Side-chain choices for a minibinder against a YceI family protein

A methionine on a loop of the target, a YceI family protein from Alcaligenaceae, offers a binder both a flexible, nonpolar side chain and a backbone open to hydrogen bonding. Other hydrophobic residues lie nearby, along with a helix bearing glutamates.

Target sequence: MLKRTLAAAFFSVPFALSAATYSSLDSEQSNIQFHYQQMGVKMDGSFSGIEGDIHFDTADASNAKVKLQVKMDSVNTGSEEADSEVVKPEWFNAEAHPNALFTVTSIESKSANEFEVTGLLSIKGHEQEIRFPATVIEAENKATFTGSFSLLRGDYAIGEGVWSTFDMVANDVRVDFTIVATE

Starting binder, 90 residues: MSKEEIKEKYEEFVEELEELYEKYKDTDDDFSDENYEIVKEINNFSDENQPALPEIIEKIRQQLRKTVYPKKPERLKERIDELKELVDQI

Predicted structure:
């Protein structure tokens, strides 16, 4: 036990941001969850096919570069029938639009590990600017970004024809993300 | 509505879906719009009556989510049969 004092131990080293650069996306540890309502039933889904480019320097966080792709055919709602349906033209149209795309346009630091992120989200070829808080935690040579935001599926033409009203499938969708970067 | 009256109405809806299956079982014709309208009617009925039979109607609503999607008659028949099993439990 060094005399550097662990009063310094209250430092709680595991939560301090290091002077590190994270430049690889860990696709296996990253996930996106979404939550919606269908016919009065609360539903959950996820996407596992997350790829892209990330550059995050803890000393220069506001200049981070983030460009993510989500494979739409990686959707899992816990139902084979729903998973098969949701990739079709009236929903994601995954054949024509195989990836959702997210590009960060700005990041504002709110604290050492909390940021306000603005970016462009494109789903099914429809692009919207979104803004949301993100929290970063570093552990074991990884930076883990977490947060949530809401979207309106109608803004992306997700659910066309008979589905374009919101009485059977609600318009509001909550998205929870976990994005893991490694050195 | 009484439990018996609710069950009878669900049995009528199952019959409507079975009639849809019979109409299309030997065709390649698209039945999606007709199926959607029947399932929507069942969903509206379910919303109105869920306070009376909350557990079983919740299961029925879960099944309706599967019943609305089939594009082929054989798949529709499977989902109708699953719905009928739930209705029989009322």
């Amino acid at each position: 036990m060094l005399k550097r004092t662990l009063a310094a131990a209250f430092f709680s080293v595991p939560f301090a941001l290091s002077a590190a650069t994270y430049s690889s996306l860990d696709s296996e540890q990253s996930n996106i969850q979404f939550h919606y309502q269908q016919m009065g039933v609360k539903m959950d889904g996820s996407f596992s096919g997350i790829e892209g480019d990330i550059h995050f320097d803890t000393a220069d966080a506001s200049n981070a570069k983030v460009k993510l792709q989500v494979k739409m055919d990686s959707v899992n709602t816990g139902s084979e029938e729903a998973d098969s349906e949701v990739v079709k033209p009236e929903w994601f149209n995954a054949e024509a639009h195989p990836n959702a795309l997210f590009t960060v346009t700005s990041i504002e630091s709110k604290s050492a590990n909390e940021f306000e992120v603005t970016g462009l989200l494109s789903i099914k070829g429809h692009e919207q600017e979104i803004r949301f808080p993100a929290t970063v935690i570093e552990a074991e040579n990884k930076a883990t970004f977490t947060g949530s935001f809401s979207l309106l599926r109608g803004d992306y033409a997700i659910g066309e024809g008979v589905w374009s009203t919101f009485d059977m499938v609600a318009n509001d969708v909550r998205v929870d993300f976990t994005i893991v970067a490694t050195e | 509505m009484s439990k018996e009256e609710i069950k009878e109405k669900y049995e009528e809806f199952v019959e409507e879906l079975e009639e849809l299956y019979e109409k299309y079982k030997d065709t390649d014709d698209d039945f999606s719009d007709e199926n959607y309208e029947i399932v929507k009617e069942i969903n509206n009925f379910s919303d109105e009556n869920q306070p009376a039979l909350p557990e079983i109607i919740e299961k029925i609503r879960q099944q309706l989510r599967k019943t609305v999607y089939p594009k082929k008659p054989e798949r529709l028949k499977e989902r109708i049969d699953e719905l009928k099993e739930l209705v029989d439990q009322i």

That methionine is target M39. Binder helix 3 runs past it and the strand residues Q38, V41 and M43. Helix 2 faces the target loop holding V162, W163, D167 and M168, while helix 4 and the loop before it face target E81 and E85. All structures and effects on binding here are computed, not measured, and may be mistaken. Each mutant is made from and compared with the current lead, initially the starting binder.

How does R75Y, in binder helix 4, fare?

Result: It ranks worse, so R75 stays. Arginine forms a salt bridge with target E81, whereas the tyrosine mutant cannot be placed reliably on the target. A neutral ring is probably a poor substitute for a positive charge beside this acidic helix.

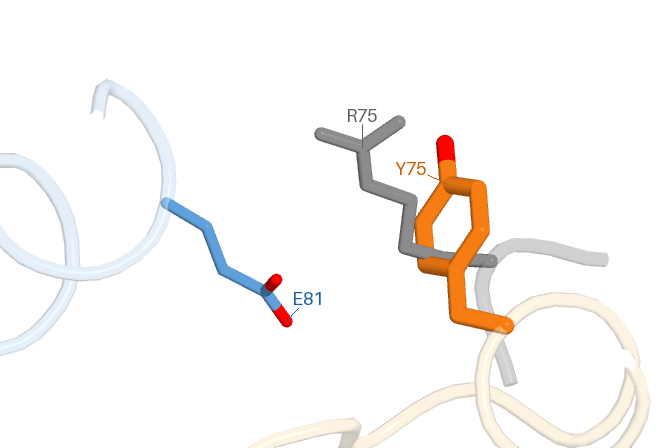
R75Y beside target E81, with the old side chain in gray, the new one in orange and the target residue in blue. These views use one predicted model apiece and draw its polar contacts as dashes; only those that persist from model to model count as bonds in the text.

What does V68I do in binder helix 3?

Result: The ranking is about the same, and V68 is retained. Both side chains rest against target M39 and W163, and in the mutant binder R65 also reaches M39. The site seems to accept an extra methylene without rewarding it.

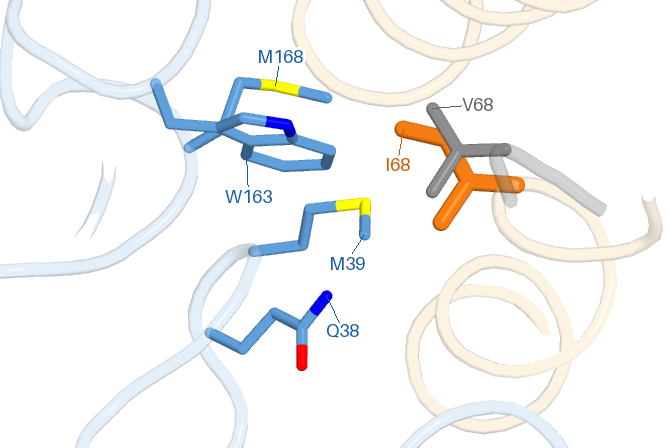
V68I among target Q38, M39, W163 and M168.

Where does Y36F, in binder helix 2, rank?

Result: This mutant ranks better and becomes the current lead. Tyrosine hydrogen-bonds to the backbone of target V162 and lies against V162, W163 and M168. Phenylalanine gives up the bond but keeps the packing, and binder R75 gains a salt bridge with target E80. Burying a hydroxyl costs it its bonds to water, which the backbone bond may not have repaid.

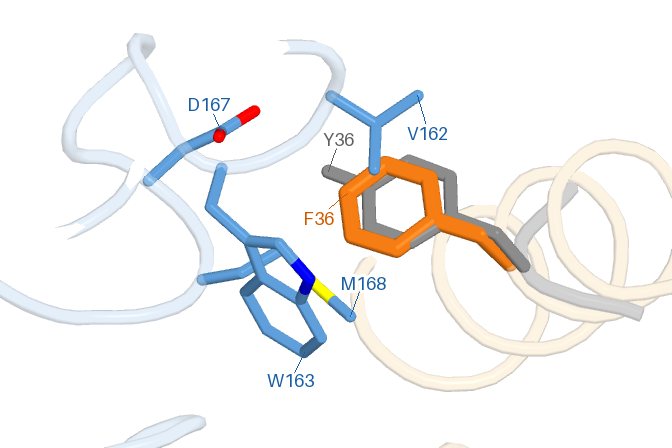
Y36F with target V162, W163, D167 and M168.

What follows from D33W in binder helix 2?

Result: The design ranks worse and is set aside. Aspartate only grazes target V162, and with tryptophan the binding arrangement is uncertain. So light a contact explains little, although the large indole may crowd the edge of the interface.

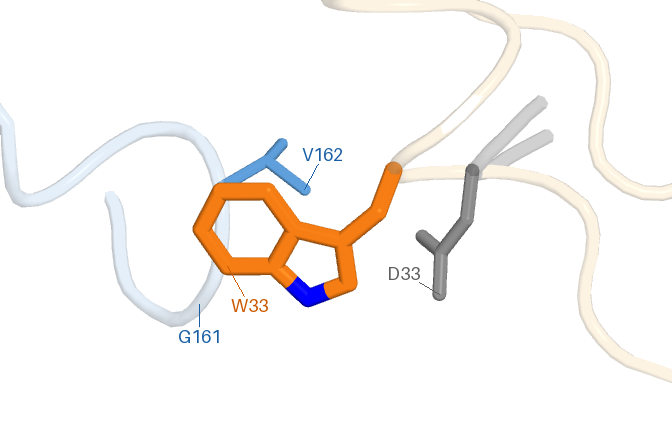
D33W near target G161 and V162.

How does R75W, in binder helix 4, compare?

Result: Tryptophan ranks worse than arginine, which is kept. Salt bridges with target E80 and E81 give way to simple packing against E81, and binder Y69 loses its contact with that glutamate. Together with R75Y, this suggests that aromatic surface cannot replace charge here.

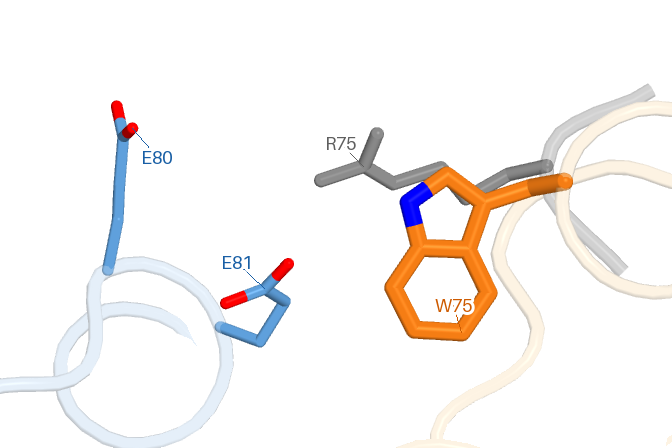
R75W beside target E80 and E81.

What is the effect of R61L in binder helix 3?

Result: It ranks far worse, and R61 remains. Arginine donates a hydrogen bond to the backbone of target M39. Leucine's side chain cannot do so, and the mutant has no dependable modelled position on the target. The bond may help align the helix with the target loop.

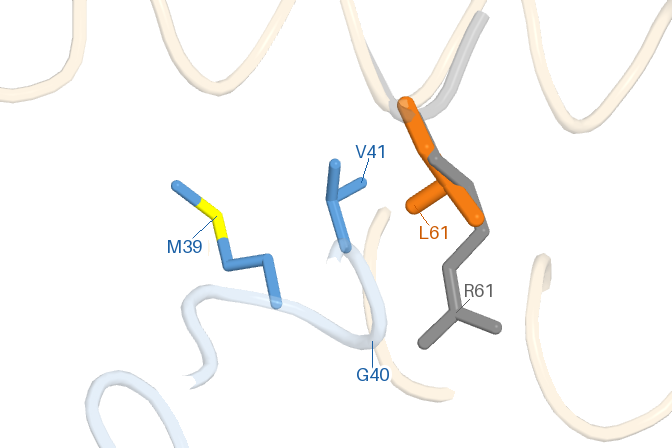
R61L, with the mutant laid onto the earlier design's pose, near target M39, G40 and V41.

How does the binder respond to R65H in helix 3?

Result: The mutant ranks far worse and is dropped. Arginine hydrogen-bonds to target Q38 and lies across Q38, V41 and M43, while histidine yields no trustworthy model of the complex. Its rigid, polar ring may fit this largely nonpolar strand surface poorly.

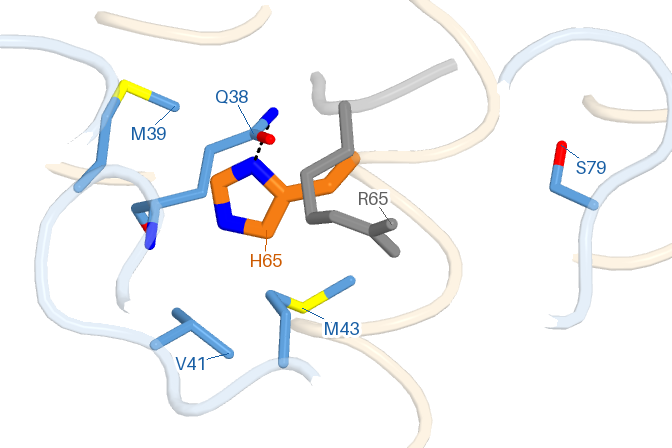
R65H with target Q38, M39, V41, M43 and S79.

What happens with L64F in binder helix 3?

Result: Phenylalanine ranks far worse, so leucine stays. L64 only brushes target M39, yet the mutation leaves the binder's placement unresolved. The contacts do not show why, though a wider ring might crowd the methionine or disturb the binder's own helices.

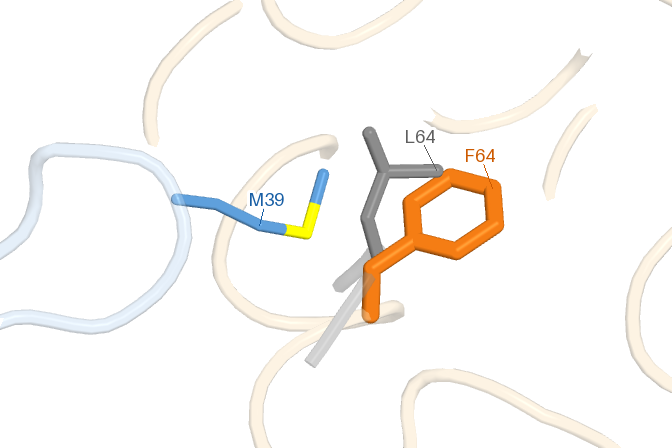
L64F next to target M39.

Where does F36N, in binder helix 2, leave the design?

Result: It ranks far worse, and F36 is kept. Phenylalanine covers target V162, W163 and M168, whereas no convincing arrangement emerges with asparagine. A small, polar amide presumably offers too little to this hydrophobic patch.

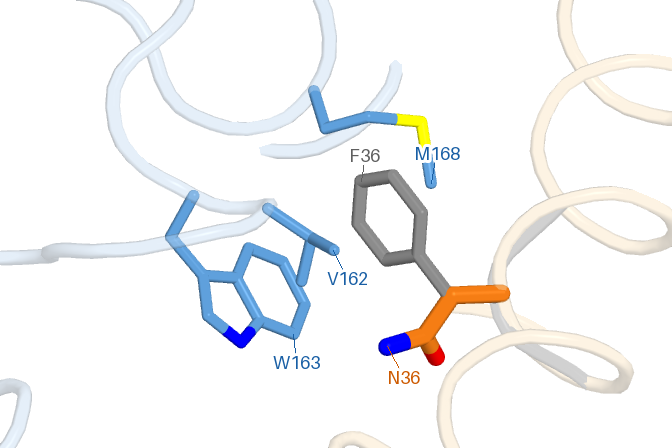
F36N, with the mutant superimposed on the earlier design's pose, beside target V162, W163 and M168.

What comes of K71R, in the binder loop after helix 3?

Result: The two rank about level, and K71 stays. Lysine pairs with target E85. Arginine pairs with both E85 and E90, but binder R75 loses its bridge to target E80. Either residue sits near the like charge of target K88. The gain and loss may simply cancel.

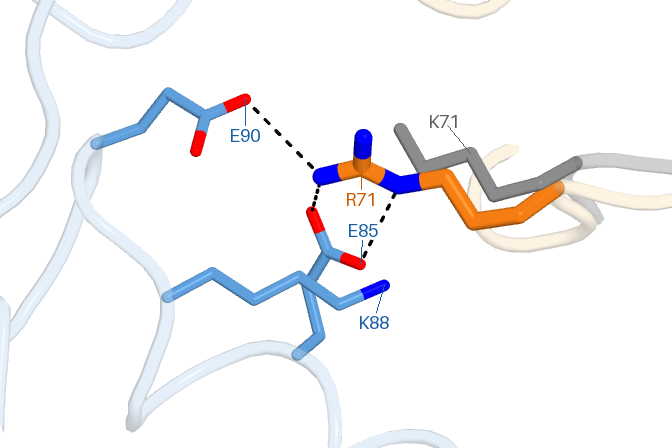
K71R among target E85, K88 and E90.

How does V39Y fare in binder helix 2?

Result: Ranking far worse, it is not carried forward. Valine lightly touches target M39 and M168, and the tyrosine mutant cannot be positioned with confidence. There may be too little room beside these methionines for a long ring with a polar tip.

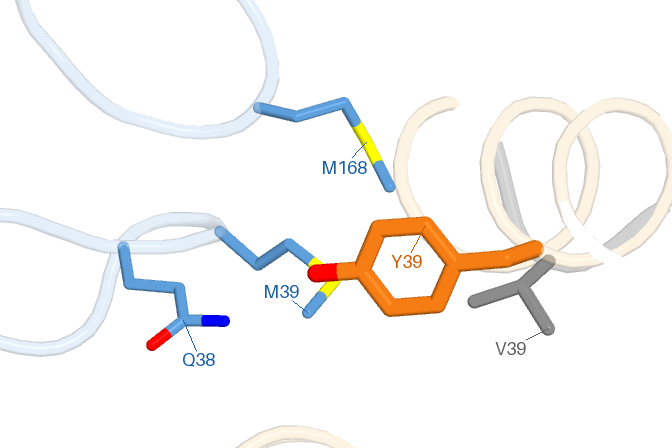
Binder V39Y, laid onto the earlier design's pose, with target Q38, M39 and M168.

What does F36L do in binder helix 2?

Result: Leucine ranks worse, leaving F36 in place. It still meets target V162 and W163 but no longer reaches M168. Binder Y69 also loses contact with target W163, and binder R75 its bridge to target E80. Nonpolar character alone seems insufficient, and the breadth of the ring probably matters too.

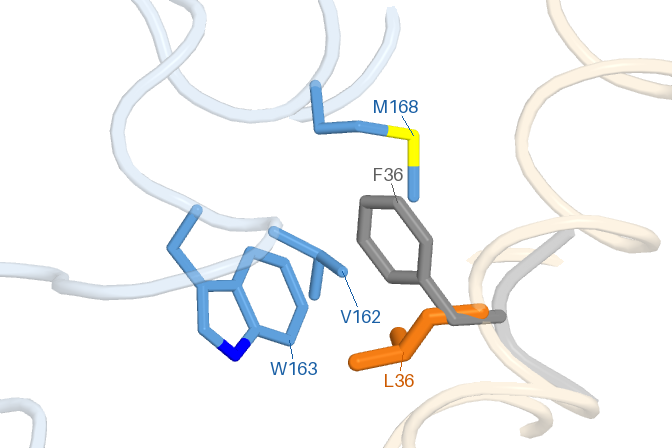
F36L with target V162, W163 and M168.

Where does R65V, in binder helix 3, rank?

Result: It ranks better, and the current lead now carries Y36F and R65V. Valine loses the hydrogen bond to target Q38 but still sits against Q38, V41 and M43. Binder R75 takes over packing against target E81 from binder Y69 and loses its bridge to E80. A compact hydrocarbon plausibly suits this surface, without histidine's polar ring or the cost of immobilizing a long, charged arginine.

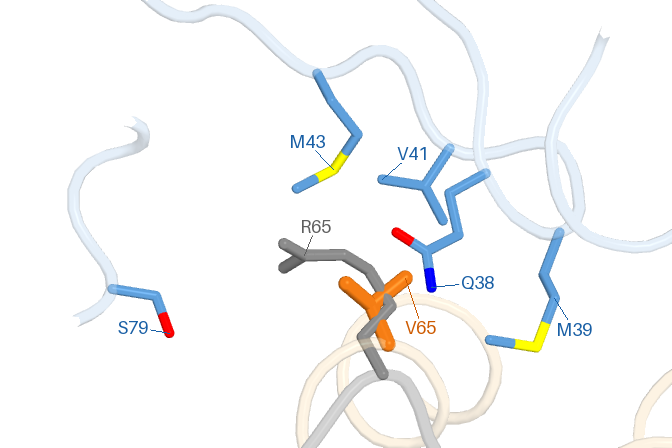
R65V among target Q38, M39, V41, M43 and S79.

What is the effect of K40S in binder helix 2?

Result: The serine mutant ranks worse, so K40 is retained. Lysine forms a salt bridge with target D167 and leans on M168, while serine makes no lasting contact with the target. Both the charge and the reach of lysine may count, as this mutation removes them together.

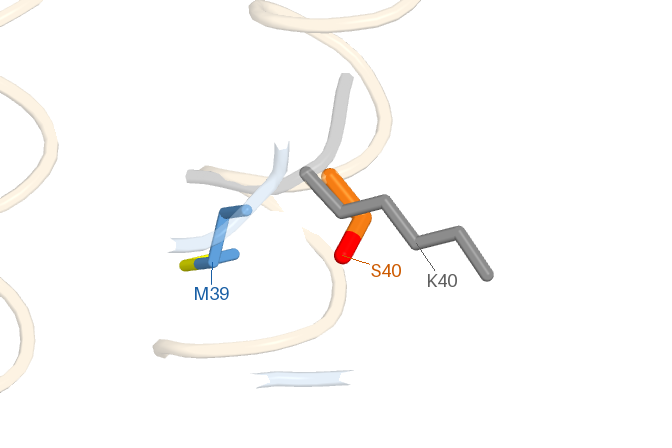
K40S, with the old binder laid onto the new pose, shown with target M39.

How does V68F, in binder helix 3, compare?

Result: It ranks worse, and valine stays. Phenylalanine keeps the contacts with target M39 and W163 and adds Q38. However, binder Y69 loses its packing against target W163, and binder R75 its packing against target E81. Since isoleucine is tolerated, the ring probably exceeds the available space and shifts its neighbours.

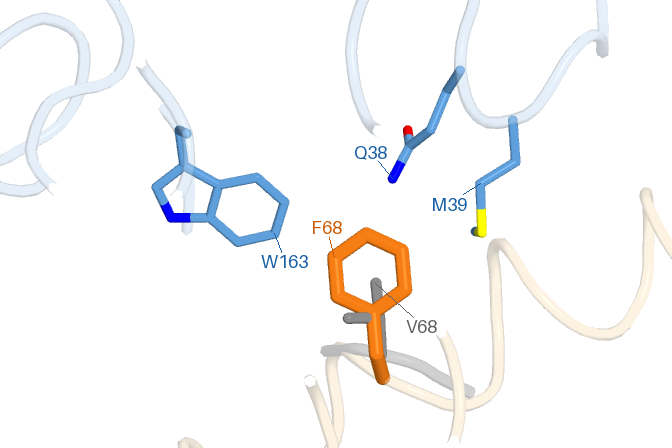
V68F beside target Q38, M39 and W163.

What happens with E58M in binder helix 3?

Result: Methionine ranks better and joins the current lead. Glutamate only skims target V41, and methionine is in similarly faint contact with G40 and V41, so the contacts do not explain the gain. Removing a negative charge near a nonpolar patch on an acidic target might help.

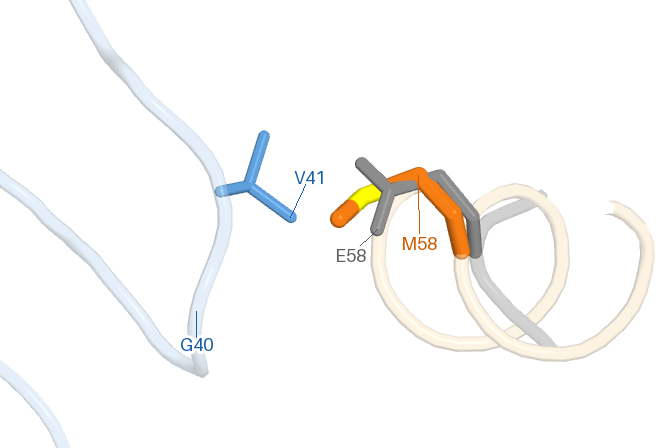
E58M near target G40 and V41.

The best design overall combines Y36F, E58M and R65V. It ranks far better than the starting binder, and its interface is predicted with confidence.

Final sequence: MSKEEIKEKYEEFVEELEELYEKYKDTDDDFSDENFEIVKEINNFSDENQPALPEIIMKIRQQLVKTVYPKKPERLKERIDELKELVDQI

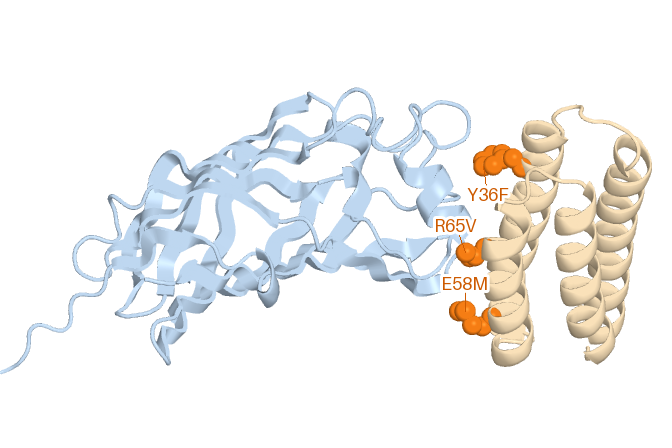
The whole final complex, with the target in pale blue, the binder in pale orange and the side chains changed by Y36F, E58M and R65V as orange spheres.

Against this target, the predictions favor a closely fitted nonpolar centre. Binder V39, N43, L64, V65 and V68 surround target M39, while binder R61 hydrogen-bonds to its backbone. Binder position 36 does best with phenylalanine spanning target V162, W163 and M168, position 65 with a compact valine on the strand surface, and position 58 with methionine in place of glutamate. Binder Q62 against target V41 and binder Y69 against target Q38, A82, E85 and W163 also belong to the modelled interface, though, like N43, they are not varied.

Around that centre, the predictions favor long, positive side chains facing the target's acids: binder K40 for D167, lysine or arginine at 71 for E85, and R75, alongside the untested R79, for E81. They disfavor aromatic rings at binder positions 33, 39, 64, 68 and 75, histidine at 65, leucine or asparagine at 36, and shorter replacements that give up the polar contacts of K40 or R61.